# Mutational analysis of a minibinder against a DUF4440 domain-containing protein

The target is a DUF4440 domain-containing protein from Pseudomonadota.

Target sequence: MTADEQALVDAEAAFNRAMISNDPAKIRECISADWVLVTPERGPIPGAAVLDAIAGGTLVHDTMTKQSRVVRVFGTTGFVTGRGQNTGWFRGQPIGADEWITDIYRRADGRWLCELTHLTPAVTPDDKA

Starting binder sequence: MIRVRTNEEMREAFKRAVEEEDVDPDDIEPPGGMGFQLPDGTVVLLEPPGPDEMRGERLRYEEKRFHRLFMYMFFEKASEYAERKRRRAQ

Co-folded model of the target and the binder:
Amino acid sequence: MTADEQALVDAEAAFNRAMISNDPAKIRECISADWVLVTPERGPIPGAAVLDAIAGGTLVHDTMTKQSRVVRVFGTTGFVTGRGQNTGWFRGQPIGADEWITDIYRRADGRWLCELTHLTPAVTPDDKA
Amino acid sequence: MIRVRTNEEMREAFKRAVEEEDVDPDDIEPPGGMGFQLPDGTVVLLEPPGPDEMRGERLRYEEKRFHRLFMYMFFEKASEYAERKRRRAQ
């Protein structure tokens, strides 16, 4: 694993921890200002909507696991693809998913920032469950 | 009660309430199951494909998936509504 690949893996782990913290300031450290979440249920969602919901307490993450399977770096761009499970609540109702997750990163000012998260429902048994 | 069969129909019902009926997304009751309730008491319910397909652990998982759909429908319309409301106040 190259140094750039390891830095990207570390950025992905930090992003996952930031989401679990439910702290928007920590999450902003991991993402670009125009971060986009692409969901199977609705397609692209502005990252600001996600952060506003977390800041307001209407979206709360409980558990979130991710096992990275693919890591690629192309100069100042890279991605991490893995499978993860998550639980939480939205306005008091439980939410959860088992998903393939691709996070696309760009290096800016010496930091890897996530530009886009793409989610696909996992329909096969998880080998590492 | 309004009964729909697909996620797309559910999204259209939510969209109409917010865009055409000017319902504030914050006033739409979050689902306790596979539907949501408008401030006038109207329930929009997602019907399962068949009664035997939505039981036990599968039903619980599908409800969690539905709650995520509701959340994303909310995200889509809440900022548009807030912007529209702000423009009207000017």
């Amino acid at each position: 694993m190259t140094a750039d690949e390891q830095a990207l893996v570390d950025a992905e782990a930090a992003f996952n921890r930031a989401m679990i913290s439910n702290d928007p300031a920590k999450i902003r450290e991991c993402i670009s200002a125009d971060w986009v979440l692409v969901t199977p249920e609705r397609g692209p969602i502005p990252g600001a909507a996600v952060l506003d919901a977390i800041a307001g307490g209407t979206l709360v993450h409980d558990t979130m696991t991710k096992q990275s399977r693919v890591v690629r770096v192309f100069g100042t761009t890279g991605f991490v693809t893995g499978r993860g499970q998550n639980t939480g609540w939205f306005r008091g109702q439980p939410i959860g998913a088992d998903e393939w997750i691709t996070d696309i990163y760009r290096r800016a000012d010496g930091r890897w920032l996530c530009e886009l998260t793409h989610l696909t429902p996992a329909v096969t048994p998880d080998d590492k469950a | 009660m309004i009964r729909v069969r697909t996620n797309e129909e559910m999204r259209e019902a939510f969209k109409r309430a917010v865009e055409e009926e000017d319902v504030d997304p914050d006033d739409i009751e979050p689902p306790g199951g596979m539907g949501f309730q408008l401030p006038d008491g109207t329930v929009v319910l997602l019907e399962p494909p068949g009664p035997d397909e939505m039981r036990g652990e599968r039903l619980r998982y599908e409800e969690k998936r539905f709650h995520r759909l509701f959340m994303y429908m909310f995200f889509e319309k809440a900022s548009e509504y807030a912007e529209r409301k702000r423009r009207r106040a000017q």

Nothing here is measured: every structure and outcome is a computed prediction.

## The binder loop and second helix

The first mutant combines I28→S and P31→T in the binder loop, where I28 makes a backbone hydrogen bond to target R91 and P31 grazes target Q93. Predicted binding is reduced relative to the starting design, which remains the baseline. S28 keeps the bond and T31 the glancing contact. Binder E29 gains a salt bridge to R91, while binder P25 loses its bond there, suggesting that the polar replacements shift the loop.

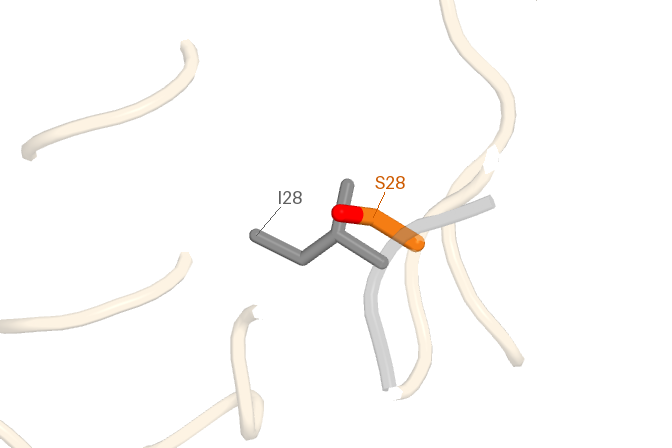
I28→S, with the old side chain gray and the new one orange; target residues, blue in other close-ups, are too distant to appear. Each close-up shows one of several predicted models, with close polar atoms joined by dashes; a bond that most other predictions lack is treated as absent in the text.

In the binder's second helix, L69→H and Y72→Q replace a leucine resting against target E41 and a tyrosine spanning target T39, E41, R42 and I45. This mutant is predicted to bind much more weakly. No reliable complex emerges; the loss of broad nonpolar and aromatic surfaces is a plausible cause, although the two mutations cannot be separated.

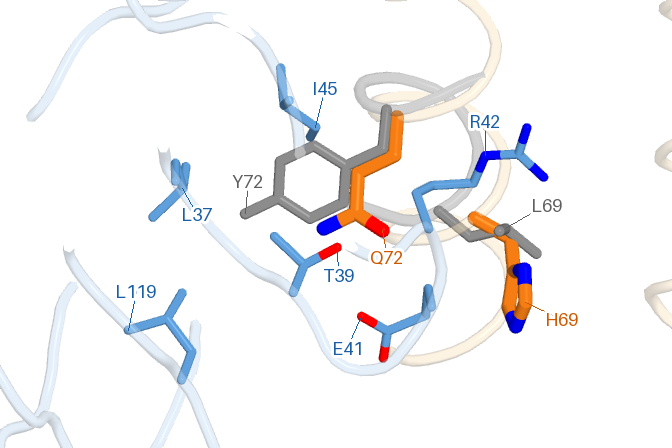
L69→H and Y72→Q beside target T39, E41, R42 and I45.

P25→L and I28→E alter two loop residues that both make backbone hydrogen bonds to target R91. The pair is expected to reduce affinity greatly, and the binder's placement becomes uncertain. Backbone bonds need no particular side chain, so a change in loop shape may be responsible.

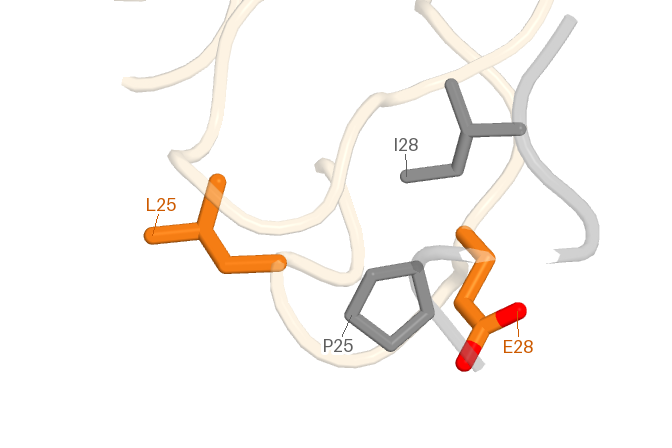
P25→L and I28→E, superposed on the baseline complex.

R11→F removes a first-helix positive charge near target R42. It is paired with H67→E, at a histidine that contacts target Q93, P94 and I95 and hydrogen-bonds to the P94 backbone. Predicted binding is sharply reduced, with no dependable bound structure. Relieving charge repulsion should help, so suspicion falls on the glutamate, which may suit this partly nonpolar patch poorly.

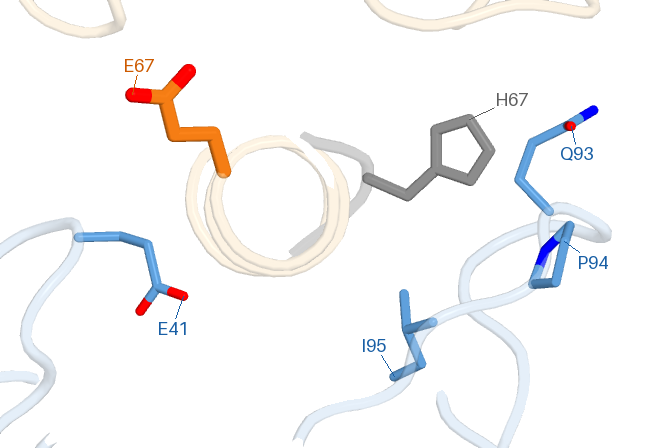
H67→E overlaid on the baseline complex, near target E41, Q93, P94 and I95.

The single mutation M71→Y replaces a methionine nestled among target L59, F90 and I95. Much weaker binding is predicted, and the binder cannot be placed with confidence. This hydrophobic recess probably accommodates a slender, flexible chain better than a rigid ring bearing a hydroxyl.

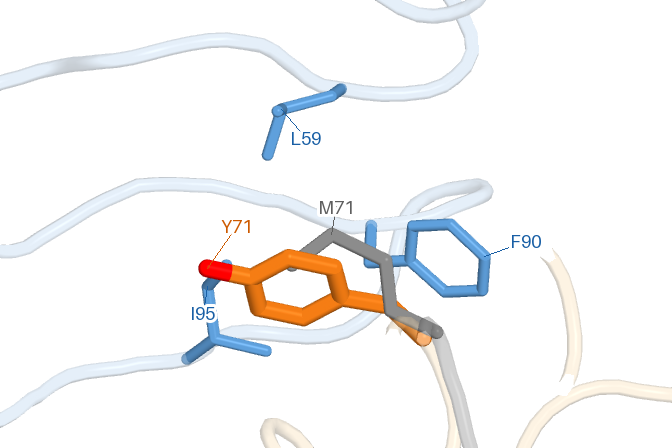
M71→Y among target L59, F90 and I95.

P25→E changes only the loop proline whose backbone bonds to target R91. It is expected to reduce affinity substantially, leaving no trustworthy contacts to inspect. Proline restricts backbone motion, so both glutamate and the earlier leucine may leave the loop less well organized.

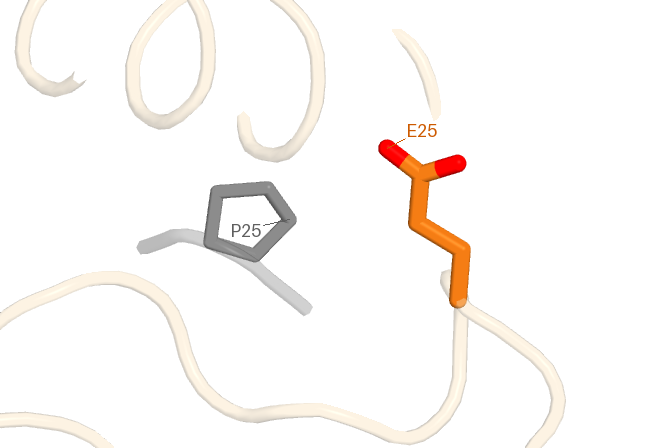
P25→E, superposed on the baseline complex.

## The target helix and C-terminal loop

L69→S and F75→N make two binder positions polar. L69 lies against target E41, while F75 touches target I45, F90 and the helical residues A49, V50 and A53. Predicted binding is greatly reduced. The bound arrangement is unresolved, but removing so much hydrophobic surface is a likely explanation.

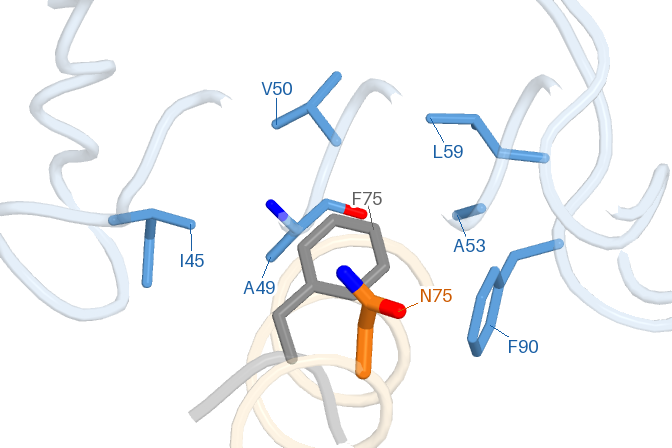
F75→N overlaid on the baseline complex, facing target I45, A49, V50, A53 and F90.

F75→I exchanges the same ring, with its contacts to the target helix, I45 and F90, for a smaller branched side chain. The mutant is predicted to bind far more tightly and becomes the baseline. I75 contacts only target A49 and A53, but binder R58 now reaches target P125, and binder Y61 meets T124 and P125. Binder P25 and P30 lose their contacts with target R91, and binder K64 leaves target P94. Isoleucine may let the whole helix settle differently, engaging the target's C-terminal loop.

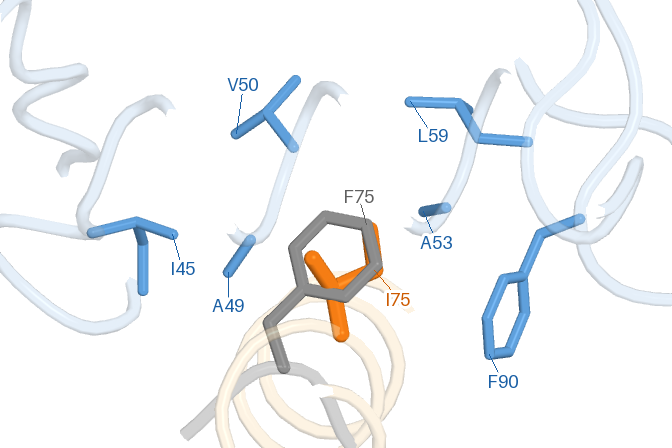
F75→I with target I45, A49, V50, A53 and F90.

M10→F changes a first-helix residue without a persistent target contact, and I75→L changes the branching against target A49 and A53. Together they are expected to reduce affinity markedly. F10 makes no stable contact, and L75 only brushes target A49, V50, A53 and F90. The binder loop regains earlier contacts, while binder R58 and Y61 leave the target's C-terminal loop. Shape at position 75 may matter beyond hydrophobicity, although F10 could also disturb the binder's fold.

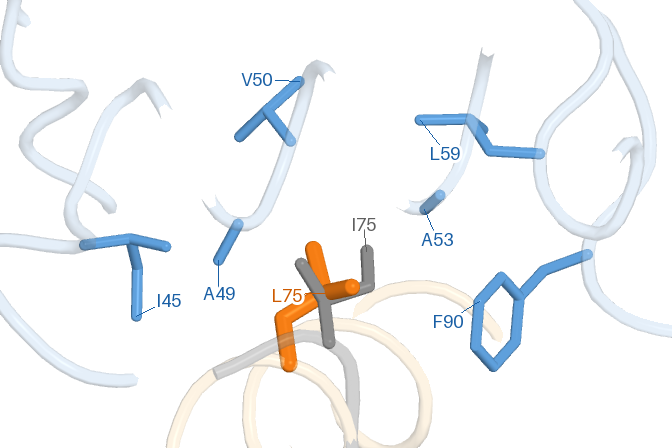
I75→L facing target A49, V50, A53 and F90.

R58→Y replaces the arginine lying against target P125. Predicted binding is reduced. Y58 finds no lasting partner, and binder Y61 loses target T124 and P125, suggesting that the long, flexible arginine helps hold this end of the helix in place.

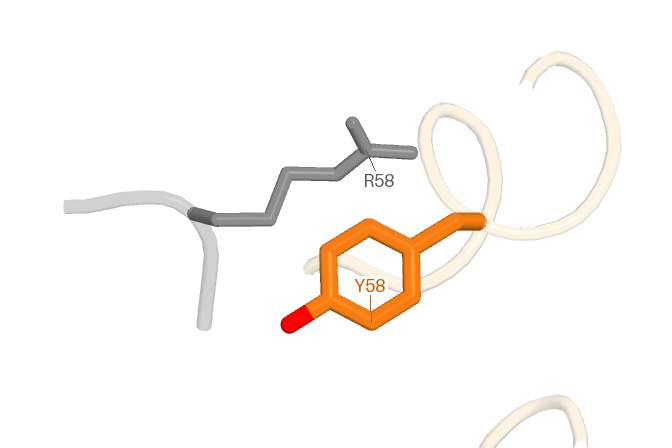
R58→Y, with the baseline binder superposed on the mutant complex.

## Around target E41 and R42

R11→F returns, now with H67→Q. In this baseline, R11 touches the like-charged target R42, while H67 has no consistent target contact. Predicted binding is improved, and both mutations are carried forward. F11 rests against R42, Q67 remains unengaged, and binder R65 gains a salt bridge to target E41. Keeping contact while removing repulsion is the probable benefit. The earlier result with R11→F may therefore reflect E67 or the different baseline, but no mutant isolates F11.

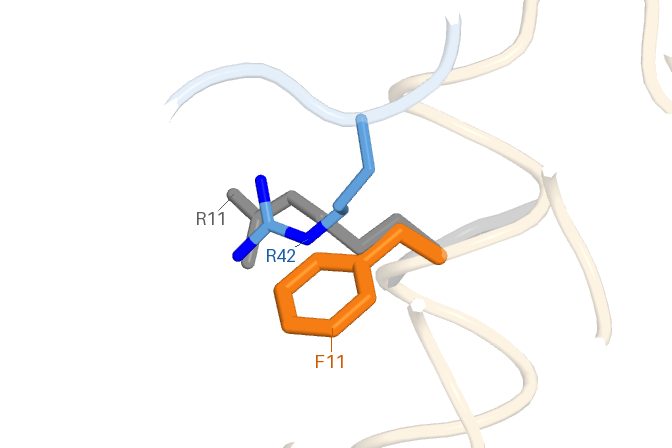
R11→F beside target R42.

R65→M removes the salt bridge to target E41 and a hydrogen bond to the target P40 backbone, while Y72→W enlarges the ring covering target T39, E41, R42 and I45. The combination is predicted to bind far more weakly. W72 adds contact with target L37 and a hydrogen bond to E41, but M65 only skims E41. Binder N7 loses its bond to the E41 backbone, and binder R58 and Y61 lose target P125 and T124, respectively. The missing charge, the bulkier ring or both may unseat the binder.

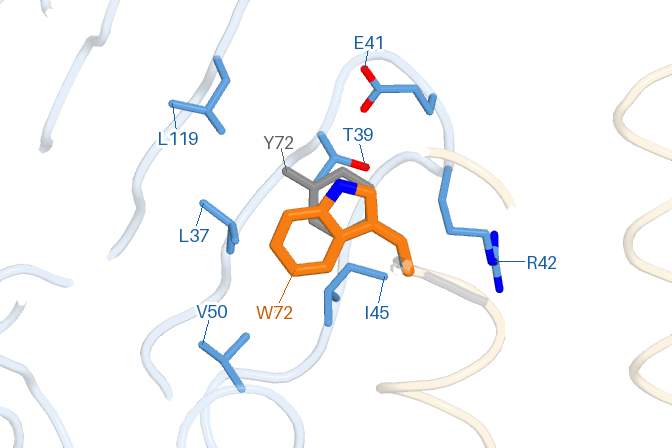
Y72→W among target L37, T39, E41, R42 and I45.

I28→W and M73→K alter residues that lightly touch target R91 and R42, respectively. Predicted binding is strongly reduced. W28 makes a backbone hydrogen bond to R91, but K73 brings a positive charge against R42. Binder N7 and R65 lose their polar links to target E41, and binder S79 loses contact with target D52. Repulsion from the lysine is a reasonable explanation, though tryptophan may contribute.

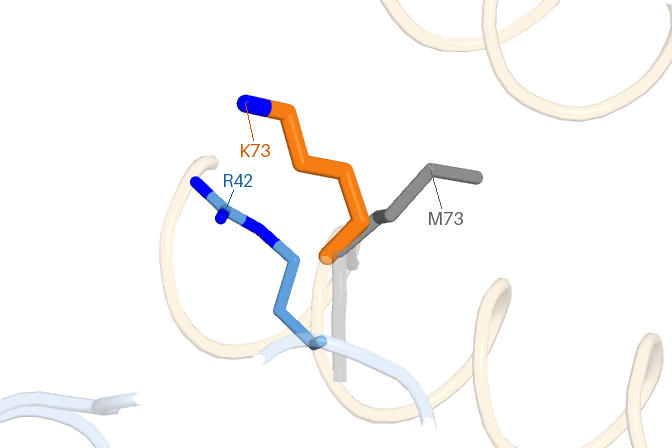
M73→K next to target R42.

## Target F90, R91 and the adjoining surface

K64→R changes a residue that now lacks a regular target partner, and F74→H replaces a ring against target T58, F90 and R91. Predicted binding is essentially unchanged, so the baseline stands. R64 stays unengaged, H74 keeps F90 and R91 but loses T58, and binder I75 gains target V50. This site seems to tolerate a smaller, more polar ring.

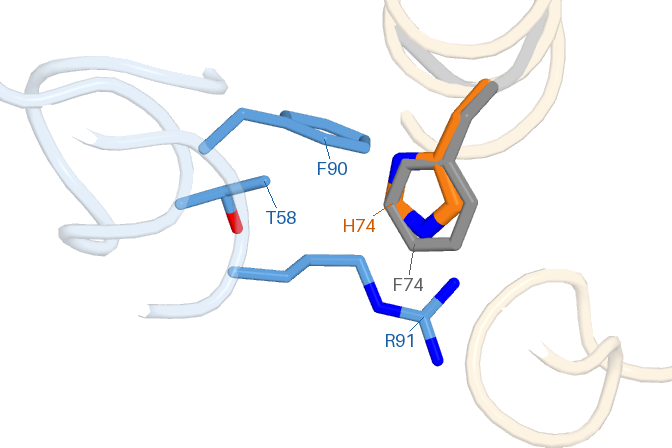
F74→H with target T58, F90 and R91.

P25→D replaces the proline, now in marginal contact with target R91, while I75→A shortens the side chain against target A49 and A53. A large loss of affinity is expected, and no reliable binding mode is found. A loosened loop and an underfilled hydrophobic patch could each contribute.

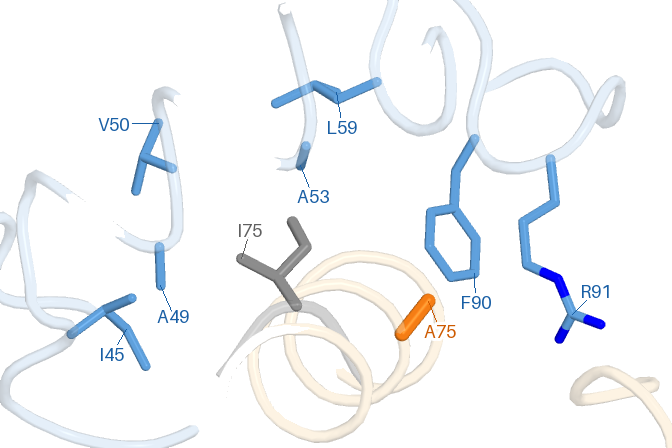
I75→A overlaid on the baseline complex, near target A49, V50, A53 and F90.

I28→L and P51→Y change two loop residues: I28 grazes target R91, and P51 has no sustained target contact. The pair is expected to enhance affinity, and both are retained. L28 forms a backbone hydrogen bond to R91, while Y51 gains no regular partner. Because S28 and W28 make that bond in less favorable mutants, the contacts alone do not explain the gain.

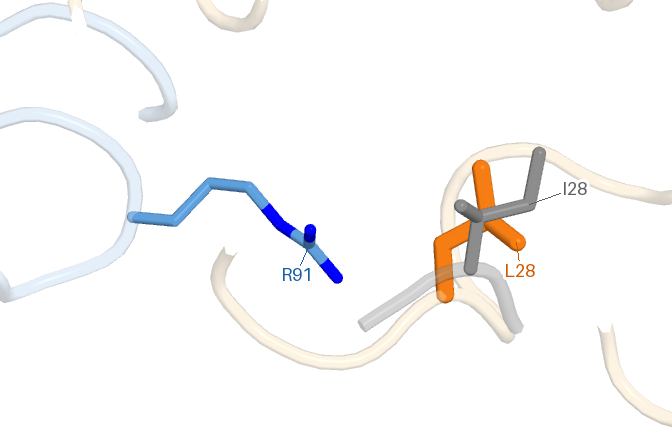
I28→L beside target R91.

## The interface as a whole

The best design carries R11→F, I28→L, P51→Y, H67→Q and F75→I. It is predicted to bind far more tightly than the starting design, through a confidently modelled interface.

Final binder sequence: MIRVRTNEEMFEAFKRAVEEEDVDPDDLEPPGGMGFQLPDGTVVLLEPPGYDEMRGERLRYEEKRFQRLFMYMFIEKASEYAERKRRRAQ

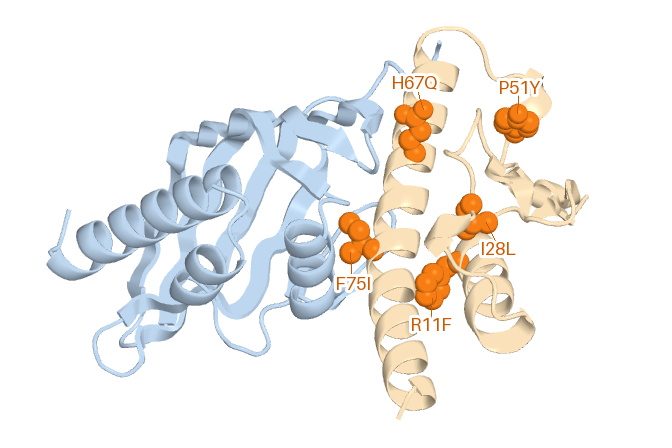
The final complex, with the target pale blue, the binder pale orange and side chains that differ from the start as orange spheres.

The predictions favor a second helix with closely fitted hydrophobic side chains. Binder I75, the only mutation shown to help on its own, meets target A49, V50 and A53. Binder F70, M71 and F74 gather around target F90, with histidine apparently tolerated at 74. Binder L69 and Y72 cover target E41 and R42, and binder Y61 reaches target T124 and P125.

Polar contacts complete the modelled interface. Binder R68 and E76 form salt bridges with target E99 and R42, respectively, while binder N7 and S79 hydrogen-bond to the target E41 backbone and D52; these binder positions are not varied. Binder D26 and L28 hold target R91 through backbone hydrogen bonds.

In the binder, the predictions also favor an uncharged ring at 11 and retention of P25 and R58, and they disfavor tyrosine at 71. With less certainty, because the evidence comes from paired mutations, they argue against positive charge beside target R42, glutamate at binder position 67, replacement of binder R65, L69 or Y72, and a polar, very small or differently branched side chain at 75.